# Antibody Fv design against bacterial ribosomal protein uL29

This helical site on bacterial large ribosomal subunit protein uL29 mixes long, positively charged arginines and lysines with small hydrophobic patches and a few polar groups. A binder has to cover that surface while compensating for the water it strips from charged and polar atoms. All structures here are computed rather than measured, so every effect on binding is a prediction.

Target sequence: MSAVTTSLRALPDDQLKQELESAHQALFNLRFQAATRQLANNSEVAKARKRIARVRTLLKEREILAEIDAAAGKE

Starting Fv: VH: EVQLEQSGAELMKPGASVKISCKATGYDSSQPFMEWIKQRPGHSLEWIGEIDVEAGYPYYNEKVKGKVTFTADASSNTAYMQLSSLTSEDSAVYYCARFTDDDSYWGQGTTLTVSS VL: DIELTQSPATLSVTPGDSVSLSCRASQSVDDYLHWYQQKSHESPRLLIKYASESISGIPSRFSGSGSGTDFTLSINSVETEDFGVYFCQQDYGVTFTFGGGTKLDIK

Co-folded model of the target and the binder:
């Protein structure tokens, strides 16, 4: 587990959702820079796409854990 | 495991528009991007672009800008690609795909034939 | 766009031979290079991700190497089921691109 993923995992749900919105904005900005030939480093786009996926994975994990807790409490 | 099922083959006239669907079933992947790829006979594969199916944000290969529109319906796990102003150059097999950390998942392909 | 150039275009081999397929990128893609197999009338099948990482369910005779601009797919002891087209794909750049493919013919 990367240091980036570890720090993201520590965030509350509302902050993690804010990180998702920020990651979308970053990807759009990088793609705009590419379209205007201002993007110096292609790796920034690849990293931004991975960050969106990483944040969604963490949000999905929290959703799954919440379902398990609800099922366990239902007994 | 994710499975991608595409809509059936299309026979179209020049100038028309067509909408191809791609429905995801099976286990949900955290990777939200649906890729669209064109394969013409005797040509290499060409990436058309992608859509973040959760957010509805499309991104297009510059070569197809103005030709293609991506949409998605998150509630039905279905992505759509619309091609407009069809020409014979649009005749191809079109794939939807999801590239995940574990594997890649491809639809069965949709053959589009544009003839006068 | 990042161009991927594959060689050879066609390769004819006898089952049991070992072969190497080349993919060269016009600029560095780090290890964001993936290998696919496509048989007639079928969707592509992922063989190797990130230059050298194995995929569940893919025979161990398939392996990948390289980074940056020069990549190799190796097939040890080719089997008759390995007939098809092999292509590389990169997702490092803003635009994803595919190589032109290498056709593997088995005698």
């Amino acid at each position: 587990m990367s240091a980036v993923t570890t720090s993201l995992r520590a965030l509350p749900d509302d902050q993690l959702k804010q990180e998702l919105e920020s990651a979308h904005q970053a990807l759009f900005n990088l793609r705009f820079q590419a379209a205007t030939r201002q993007l110096a480093n292609n790796s920034e786009v690849a990293k931004a796409r991975k960050r969106i996926a990483r944040v969604r994975t963490l949000l999905k994990e929290r959703e799954i854990l919440a379902e398990i807790d609800a099922a366990a409490g239902k007994e | 495991e994710v499975q991608l099922e595409q809509s059936g083959a299309e026979l179209m006239k020049p100038g028309a528009s067509v909408k191809i669907s791609c429905k995801a079933t099976g286990y949900d992947s955290s990777q939200p991007f649906m890729e669209w790829i064109k394969q013409r006979p005797g040509h290499s594969l060409e990436w058309i672009g992608e859509i973040d199916v959760e957010a509805g944000y499309p991104y297009y290969n510059e070569k197809v800008k103005g030709k293609v529109t991506f949409t998605a319906d998150a509630s039905s796990n279905t992505a759509y690609m619309q091609l407009s102003s069809l020409t014979s150059e649009d005749s191809a097999v079109y794939y939807c795909a999801r590239f995940t950390d574990d594997d890649s998942y491809w639809g069965q392909g949709t053959t589009l034939t544009v003839s006068s | 766009d990042i161009e991927l150039t594959q060689s050879p275009a066609t390769l004819s081999v006898t089952p049991g031979d070992s072969v190497s397929l080349s993919c060269r990128a016009s600029q560095s893609v780090d290890d964001y290079l993936h290998w696919y197999q496509q048989k007639s009338h079928e969707s592509p099948r992922l063989l190797i991700k990130y230059a050298s990482e194995s995929i569940s369910g893919i025979p161990s005779r398939f392996s990948g190497s390289g980074s940056g601009t020069d990549f190799t797919l190796s097939i040890n002891s080719v089997e008759t089921e390995d007939f098809g087209v092999y292509f590389c794909q990169q997702d490092y750049g803003v635009t994803f691109t595919f190589g032109g493919g290498t056709k593997l013919d088995i005698k």

H: marks the binder's heavy chain and L: its light chain, while unprefixed residues belong to the target. Numbering is sequential along each chain and follows no antibody scheme.

The starting design is the first current lead. Its H:Glu35, H:Glu50 and H:Asp52 form salt bridges with target arginines, H:Pro32 and H:Phe33 cover the patch around Leu27, Ile52 and Ala53, and the light chain meets residues from Ala34 to Lys50.

Trial 1. If the binder takes on H:p.Pro32Leu, H:p.Asp52Glu and L:p.Val94Tyr, its engagement with the target is predicted to be severely impaired. In CDR-H1, leucine keeps proline's contact with Arg56 but loses Ile52 and Ala53, and neighbouring H:Phe33 leaves Leu27. The new glutamate and tyrosine retain their predecessors' partners, which suggests that the cost lies in replacing the compact, rigid proline. The current lead stays.

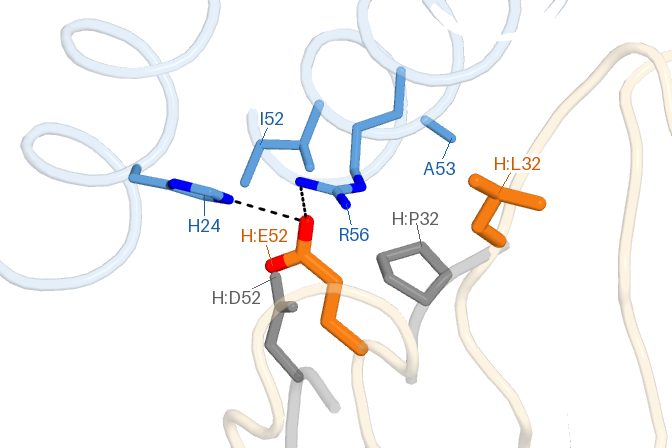
H:p.Asp52Glu and H:p.Pro32Leu, with old side chains gray, new ones orange, and target His24, Ile52, Ala53 and Arg56 blue. The close-ups each come from a single predicted structure, whose polar contacts are dashed; the text follows the consensus of the predictions, so the two can differ.

Trial 2. The predicted effect of H:p.Phe33Leu, H:p.Glu54Asp, H:p.Tyr59Phe and L:p.Tyr32Arg on binding: a large impairment. The variant has no reliable pose, so its contacts are unknown. The edits remove rings that lie against Leu27, Arg49 and Ile52 (H:Phe33) and against Ala46 and Lys50 (L:Tyr32), and an arginine near Lys50 may add repulsion. None is kept.

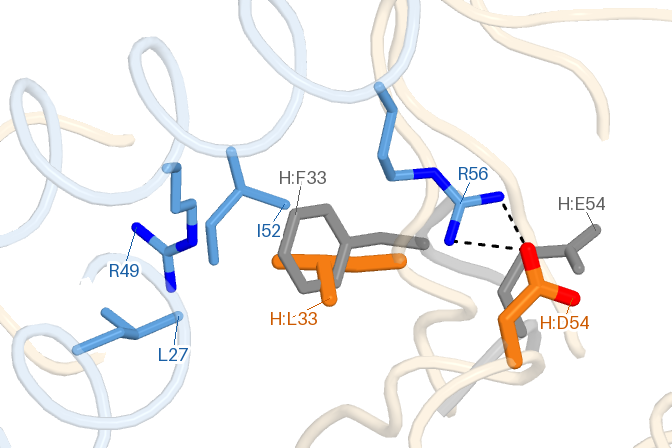
H:p.Phe33Leu and H:p.Glu54Asp with target Leu27, Arg49, Ile52 and Arg56.

Trial 3. Under H:p.Gln31Asn, H:p.Tyr57Lys, H:p.Pro58Ala and L:p.Phe96Ile, predicted affinity moves sharply downward. H:Asn31 still meets Ala53, H:Lys57 still meets His24, and H:58 has no stable contact either way. The visible loss is in CDR-L3, where isoleucine gives up phenylalanine's packing against Arg49. A flat ring may suit that arginine better, although the edit is not tested alone. The current lead stays.

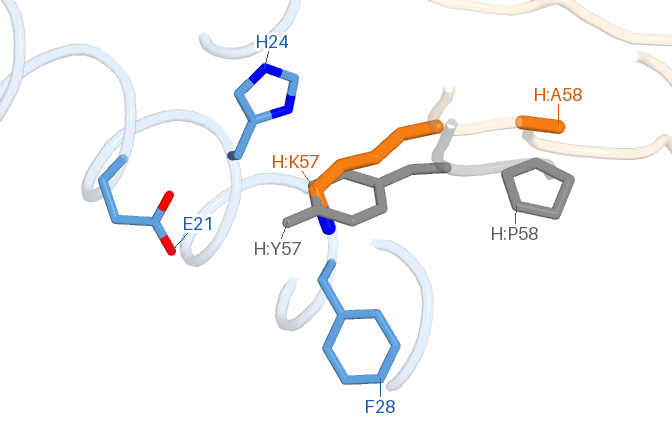
H:p.Tyr57Lys and H:p.Pro58Ala with target Glu21, His24 and Phe28.

Trial 4. If the binder takes on H:p.Ser30Arg, H:p.Tyr57Asp and L:p.Tyr50Leu, its engagement is expected to be impaired. H:Arg30 gains a backbone hydrogen bond with Thr57, which serine only grazes. However, H:Asp57 loses the packing against His24, and leucine in CDR-L2 has no hydroxyl to continue the hydrogen bond to Lys50. These effects cannot be separated, and the set is dropped.

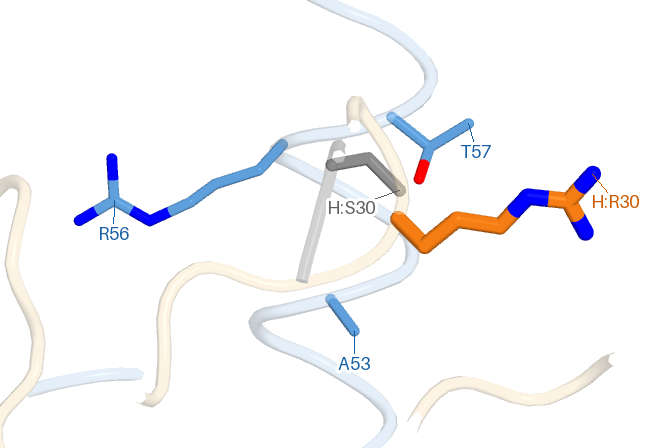
H:p.Ser30Arg with target Ala53, Arg56 and Thr57.

Trial 5. The computed effect of H:p.Asp28Asn, H:p.Tyr57Phe, H:p.Tyr59Arg and L:p.Val94Arg on binding: a severe impairment. No dependable pose emerges. In the current lead, H:Tyr59 rests against Arg31 and L:Val94 against Ala34 and Val45. Two new arginines and one fewer acid plausibly make a poor match for this basic surface. None of the edits is kept.

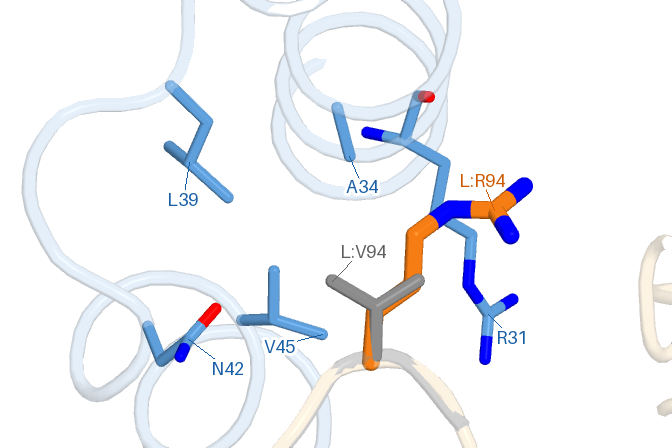
L:p.Val94Arg, with the variant laid onto the earlier design's pose, beside target Arg31, Ala34 and Val45.

Trial 6. Under H:p.Tyr59Glu, L:p.Tyr32Asp and L:p.Tyr92Val, modelled affinity falls steeply. The binder cannot be placed with confidence. The three tyrosines normally cover Arg31, Ala46 and Lys50, and Asn42 and Ser43, respectively. Added negative charge apparently does not make up for removing them together, even on a positive target. The current lead stays.

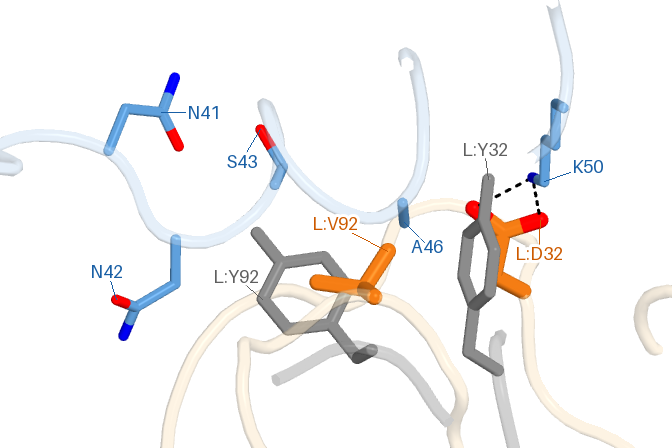
L:p.Tyr92Val and L:p.Tyr32Asp with target Asn42, Ser43, Ala46 and Lys50.

Trial 7. If the binder takes on H:p.Glu50Tyr, L:p.Tyr32Trp, L:p.Tyr50Gly and L:p.Phe96Trp, its engagement is predicted to be greatly weakened. In CDR-H2, H:Tyr50 trades two salt bridges for a hydrogen bond to Arg31 and packing against Arg49. L:Gly50 loses the hydrogen bond to Lys50. Both tryptophans keep the earlier contacts, and L:Trp32 adds Lys47, but the extra aromatic surface does not rescue the set, which is dropped.

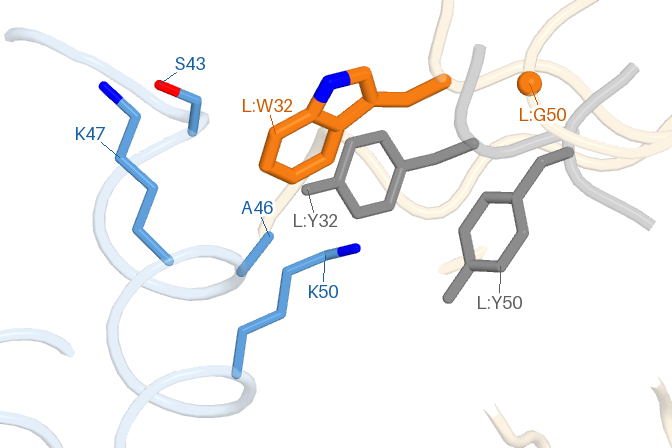
L:p.Tyr32Trp and L:p.Tyr50Gly with target Ser43, Ala46, Lys47 and Lys50.

Trial 8. The expected effect of H:p.Ser30Gln, H:p.Phe33Ile, H:p.Asp52His and H:p.Tyr59Met on binding: an impairment. The binder adopts a different pose, with H:Gln30 making no lasting contact. H:Ile33 abandons Leu27, Arg49 and Ile52, and H:His52 loses the bonds to His24 and Arg56. Both now meet Phe28, while H:Met59 spreads over Phe28, Arg31, Phe32 and Ala35. This more hydrophobic footprint seems a poorer substitute, and the current lead stays.

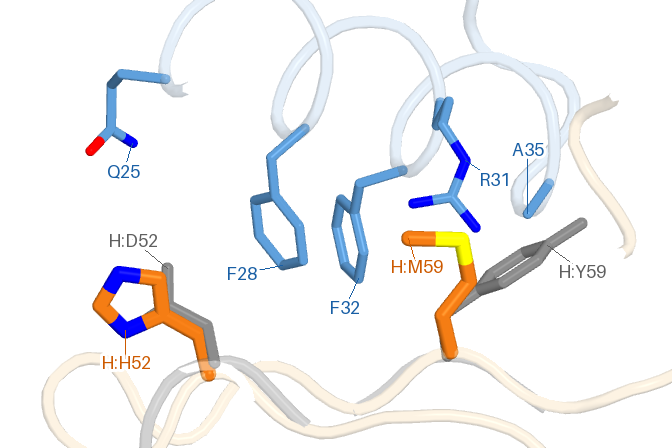
H:p.Tyr59Met and H:p.Asp52His, with the old binder laid onto the new pose, beside target Phe28, Arg31, Phe32 and Ala35.

Trial 9. Under H:p.Pro32Leu, H:p.Tyr57Asp and L:p.Phe96Met, computed affinity moves far downward. As in trial 1, H:Leu32 loses Ile52 and Ala53, strengthening the inference that proline fits this patch. H:Asp57 leaves His24, while L:Met96 still reaches Arg49. The pose shifts, separating H:Phe33 from Arg49 and H:Glu54 from Arg56. The set is dropped.

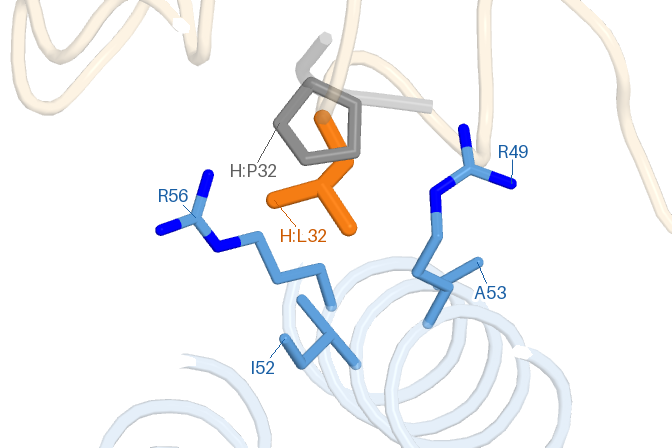
H:p.Pro32Leu with target Arg49, Ile52, Ala53 and Arg56.

Trial 10. If the binder takes on H:p.Glu50Gln, H:p.Ala55Val, H:p.Tyr57Asp and L:p.Tyr92Leu, its engagement is predicted to be enhanced. In CDR-L3, L:Leu92 keeps the packing against Asn42 and Ser43 and adds a backbone-to-backbone hydrogen bond with Ala46. Arg49 loses its salt bridges to H:35 and H:50 but gains backbone hydrogen bonds with L:Asp91, L:Leu92 and L:Gly93. H:Gln50 hydrogen-bonds to Arg31, which L:Val94 now also touches, while H:Val55 and H:Asp57 only brush the target. Closer seating of CDR-L3 may outweigh the lost charge pairs, though no single edit can take the credit. All four enter the current lead.

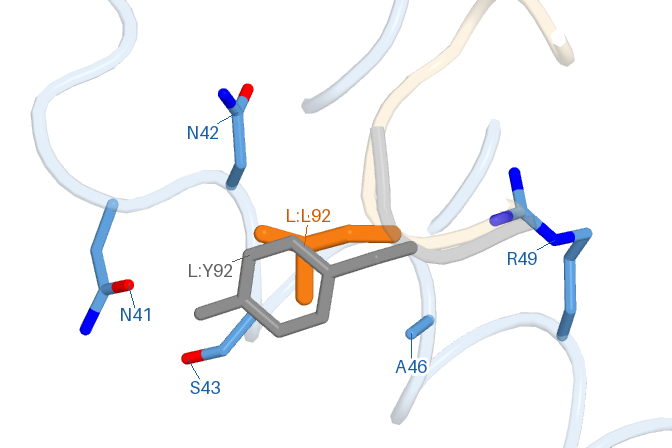
L:p.Tyr92Leu with target Asn42, Ser43, Ala46 and Arg49.

Trial 11. The predicted effect of H:p.Ser29Phe, H:p.Gln31Asp, H:p.Gln50Glu and L:p.Phe96Tyr on binding: an impairment. The salt bridges of H:Glu50 and H:Glu35 return, L:Tyr96 adds a hydrogen bond to Arg49, and H:Asp31 stays against Ala53. Yet L:Asp91 loses its backbone bond with Arg49, L:Leu92 loses Asn42 and Ala46, and H:Phe29 gives up serine's contacts with Thr57 and Lys60. Backbone bonds may again be worth more than salt bridges. The current lead stays.

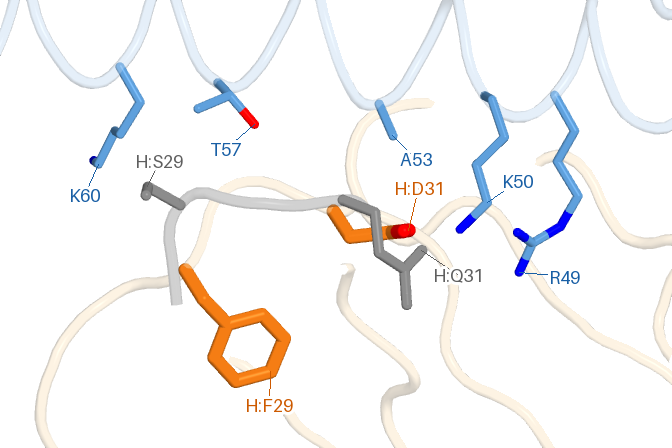
H:p.Ser29Phe and H:p.Gln31Asp with target Ala53, Thr57 and Lys60.

Trial 12. Under H:p.Ser29Asn, L:p.Gln27Leu and L:p.Asp91Trp, predicted affinity moves downward. H:Asn29 keeps the backbone bond with Thr57 but loses Lys60, and L:27 remains marginal. L:Trp91 retains its backbone bond with Arg49, while another such bond passes from L:Leu92 to L:Val94. H:Phe33 comes away from Leu27 and Arg49, perhaps because the bulky tryptophan disturbs the surrounding fit. None of the edits is kept.

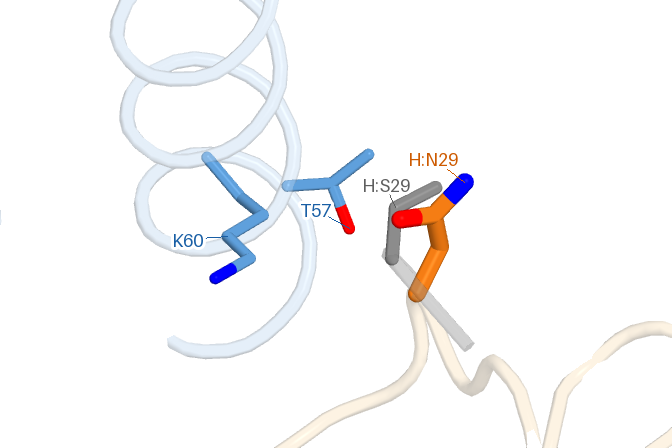
H:p.Ser29Asn with target Thr57 and Lys60.

Trial 13. If the binder takes on H:p.Gln50Asp, H:p.Tyr59Glu, L:p.Leu92Ser and L:p.Val94Trp, its engagement is expected to be severely impaired. There is no trustworthy pose to explain the result. Three partners of Arg31 change at once, serine offers Asn42 and Ser43 less surface, and tryptophan may be too large for valine's place beside Ala34 and Val45. The current lead stays.

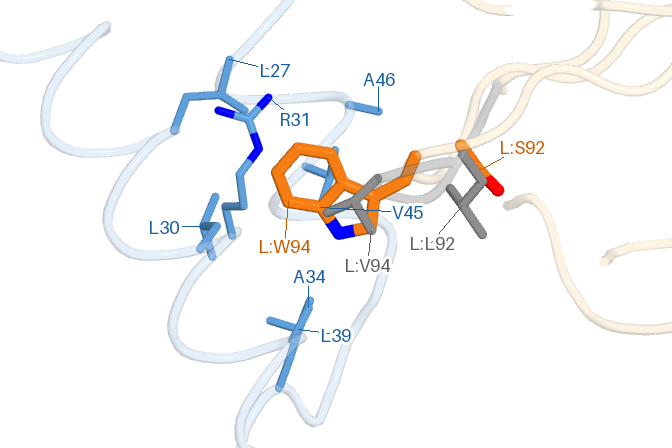
L:p.Val94Trp and L:p.Leu92Ser with target Arg31, Ala34, Val45 and Ala46.

Trial 14. The modelled effect of H:p.Val55Leu, H:p.Asp101Pro and L:p.Val94Ser on binding: a large impairment. Small, polar L:Ser94 loses valine's packing against Arg31, Ala34 and Val45. The pose shifts, and CDR-H1 loses contacts with Ile52, Ala53 and Thr57. Valine may therefore act as an anchor. H:Leu55 and H:Pro101 make no stable contact, though the proline could reshape CDR-H3. The set is dropped.

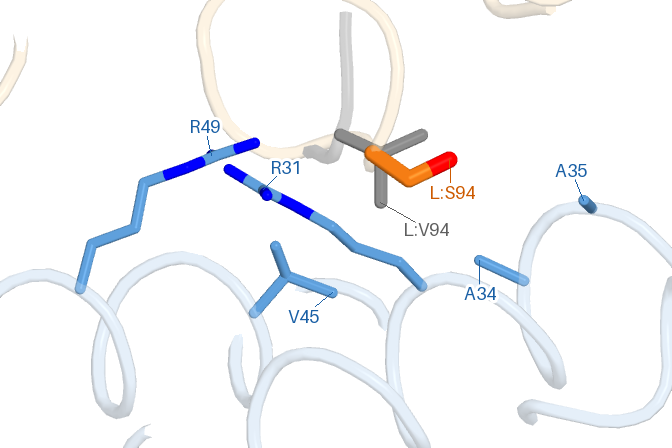
L:p.Val94Ser with target Arg31, Ala34, Val45 and Arg49.

Trial 15. Under H:p.Tyr27Val, H:p.Glu54Tyr and L:p.Leu92Glu, predicted affinity moves upward. L:Glu92 keeps leucine's packing and the backbone bond with Ala46, loses the one with Arg49, and hydrogen-bonds to Ser43, as L:Asp30 now does too. H:Tyr54 lies against Arg56 in glutamate's place, H:Ser30 settles on Thr57, and H:Val55 meets His24. Meanwhile, H:Val27 loses Ile64, H:Gln31 leaves Ala53, and the salt bridge from H:Asp52 to Arg56 breaks. The Ser43 bonds and new packing plausibly outweigh these losses, though the edits are not tested separately. All three enter the current lead.

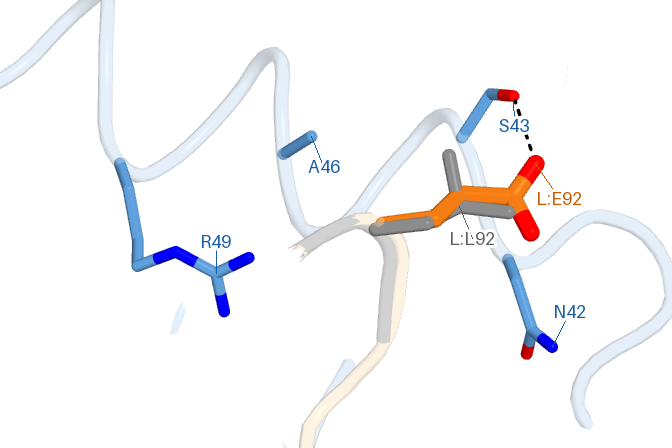
L:p.Leu92Glu with target Asn42, Ser43, Ala46 and Arg49.

The trial 15 design is the best overall, with a confidently modelled interface and better predicted binding than the start. Its net edits are H:p.Tyr27Val, H:p.Glu50Gln, H:p.Glu54Tyr, H:p.Ala55Val, H:p.Tyr57Asp and L:p.Tyr92Glu.

Final Fv: VH: EVQLEQSGAELMKPGASVKISCKATGVDSSQPFMEWIKQRPGHSLEWIGQIDVYVGDPYYNEKVKGKVTFTADASSNTAYMQLSSLTSEDSAVYYCARFTDDDSYWGQGTTLTVSS VL: DIELTQSPATLSVTPGDSVSLSCRASQSVDDYLHWYQQKSHESPRLLIKYASESISGIPSRFSGSGSGTDFTLSINSVETEDFGVYFCQQDEGVTFTFGGGTKLDIK

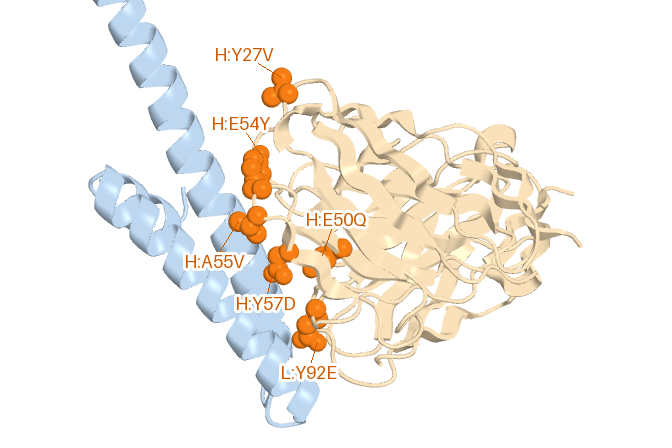
The whole final complex, with the target pale blue, the binder pale orange, and side chains that differ from the start as orange spheres.

Because edits always come in groups, what this target wants at each position is an inference. The predictions favor a CDR-L3 whose backbone bonds with Ala46 and Arg49, with a compact hydrophobic valine at L:94 against Ala34 and Val45 and phenylalanine at L:96 against Arg49. At L:92, leucine or glutamate covers Asn42 and Ser43, and glutamate adds a hydrogen bond. Tyrosines at L:32 and L:50 suit Ala46 and Lys50.

On the heavy chain, the predictions favor proline at H:32 over Ala53, phenylalanine at H:33 against Leu27 and Arg49, and packing from H:Tyr54 and H:Val55 against Arg56 and His24. Arg31 takes a mixed set of partners: neutral, polar H:Gln50, aromatic H:Tyr59, and acidic H:Asp57, which forms a salt bridge with it in the final model.

The predictions disfavor every tested set that replaces H:Pro32, H:Phe33, L:Val94, L:Phe96 or the tyrosines at L:32 and L:50, and every set that replaces H:Tyr59 changes the pose or leaves it uncertain. They also weigh against adding positive charge, or adding acids and salt bridges at the expense of close packing and backbone hydrogen bonds.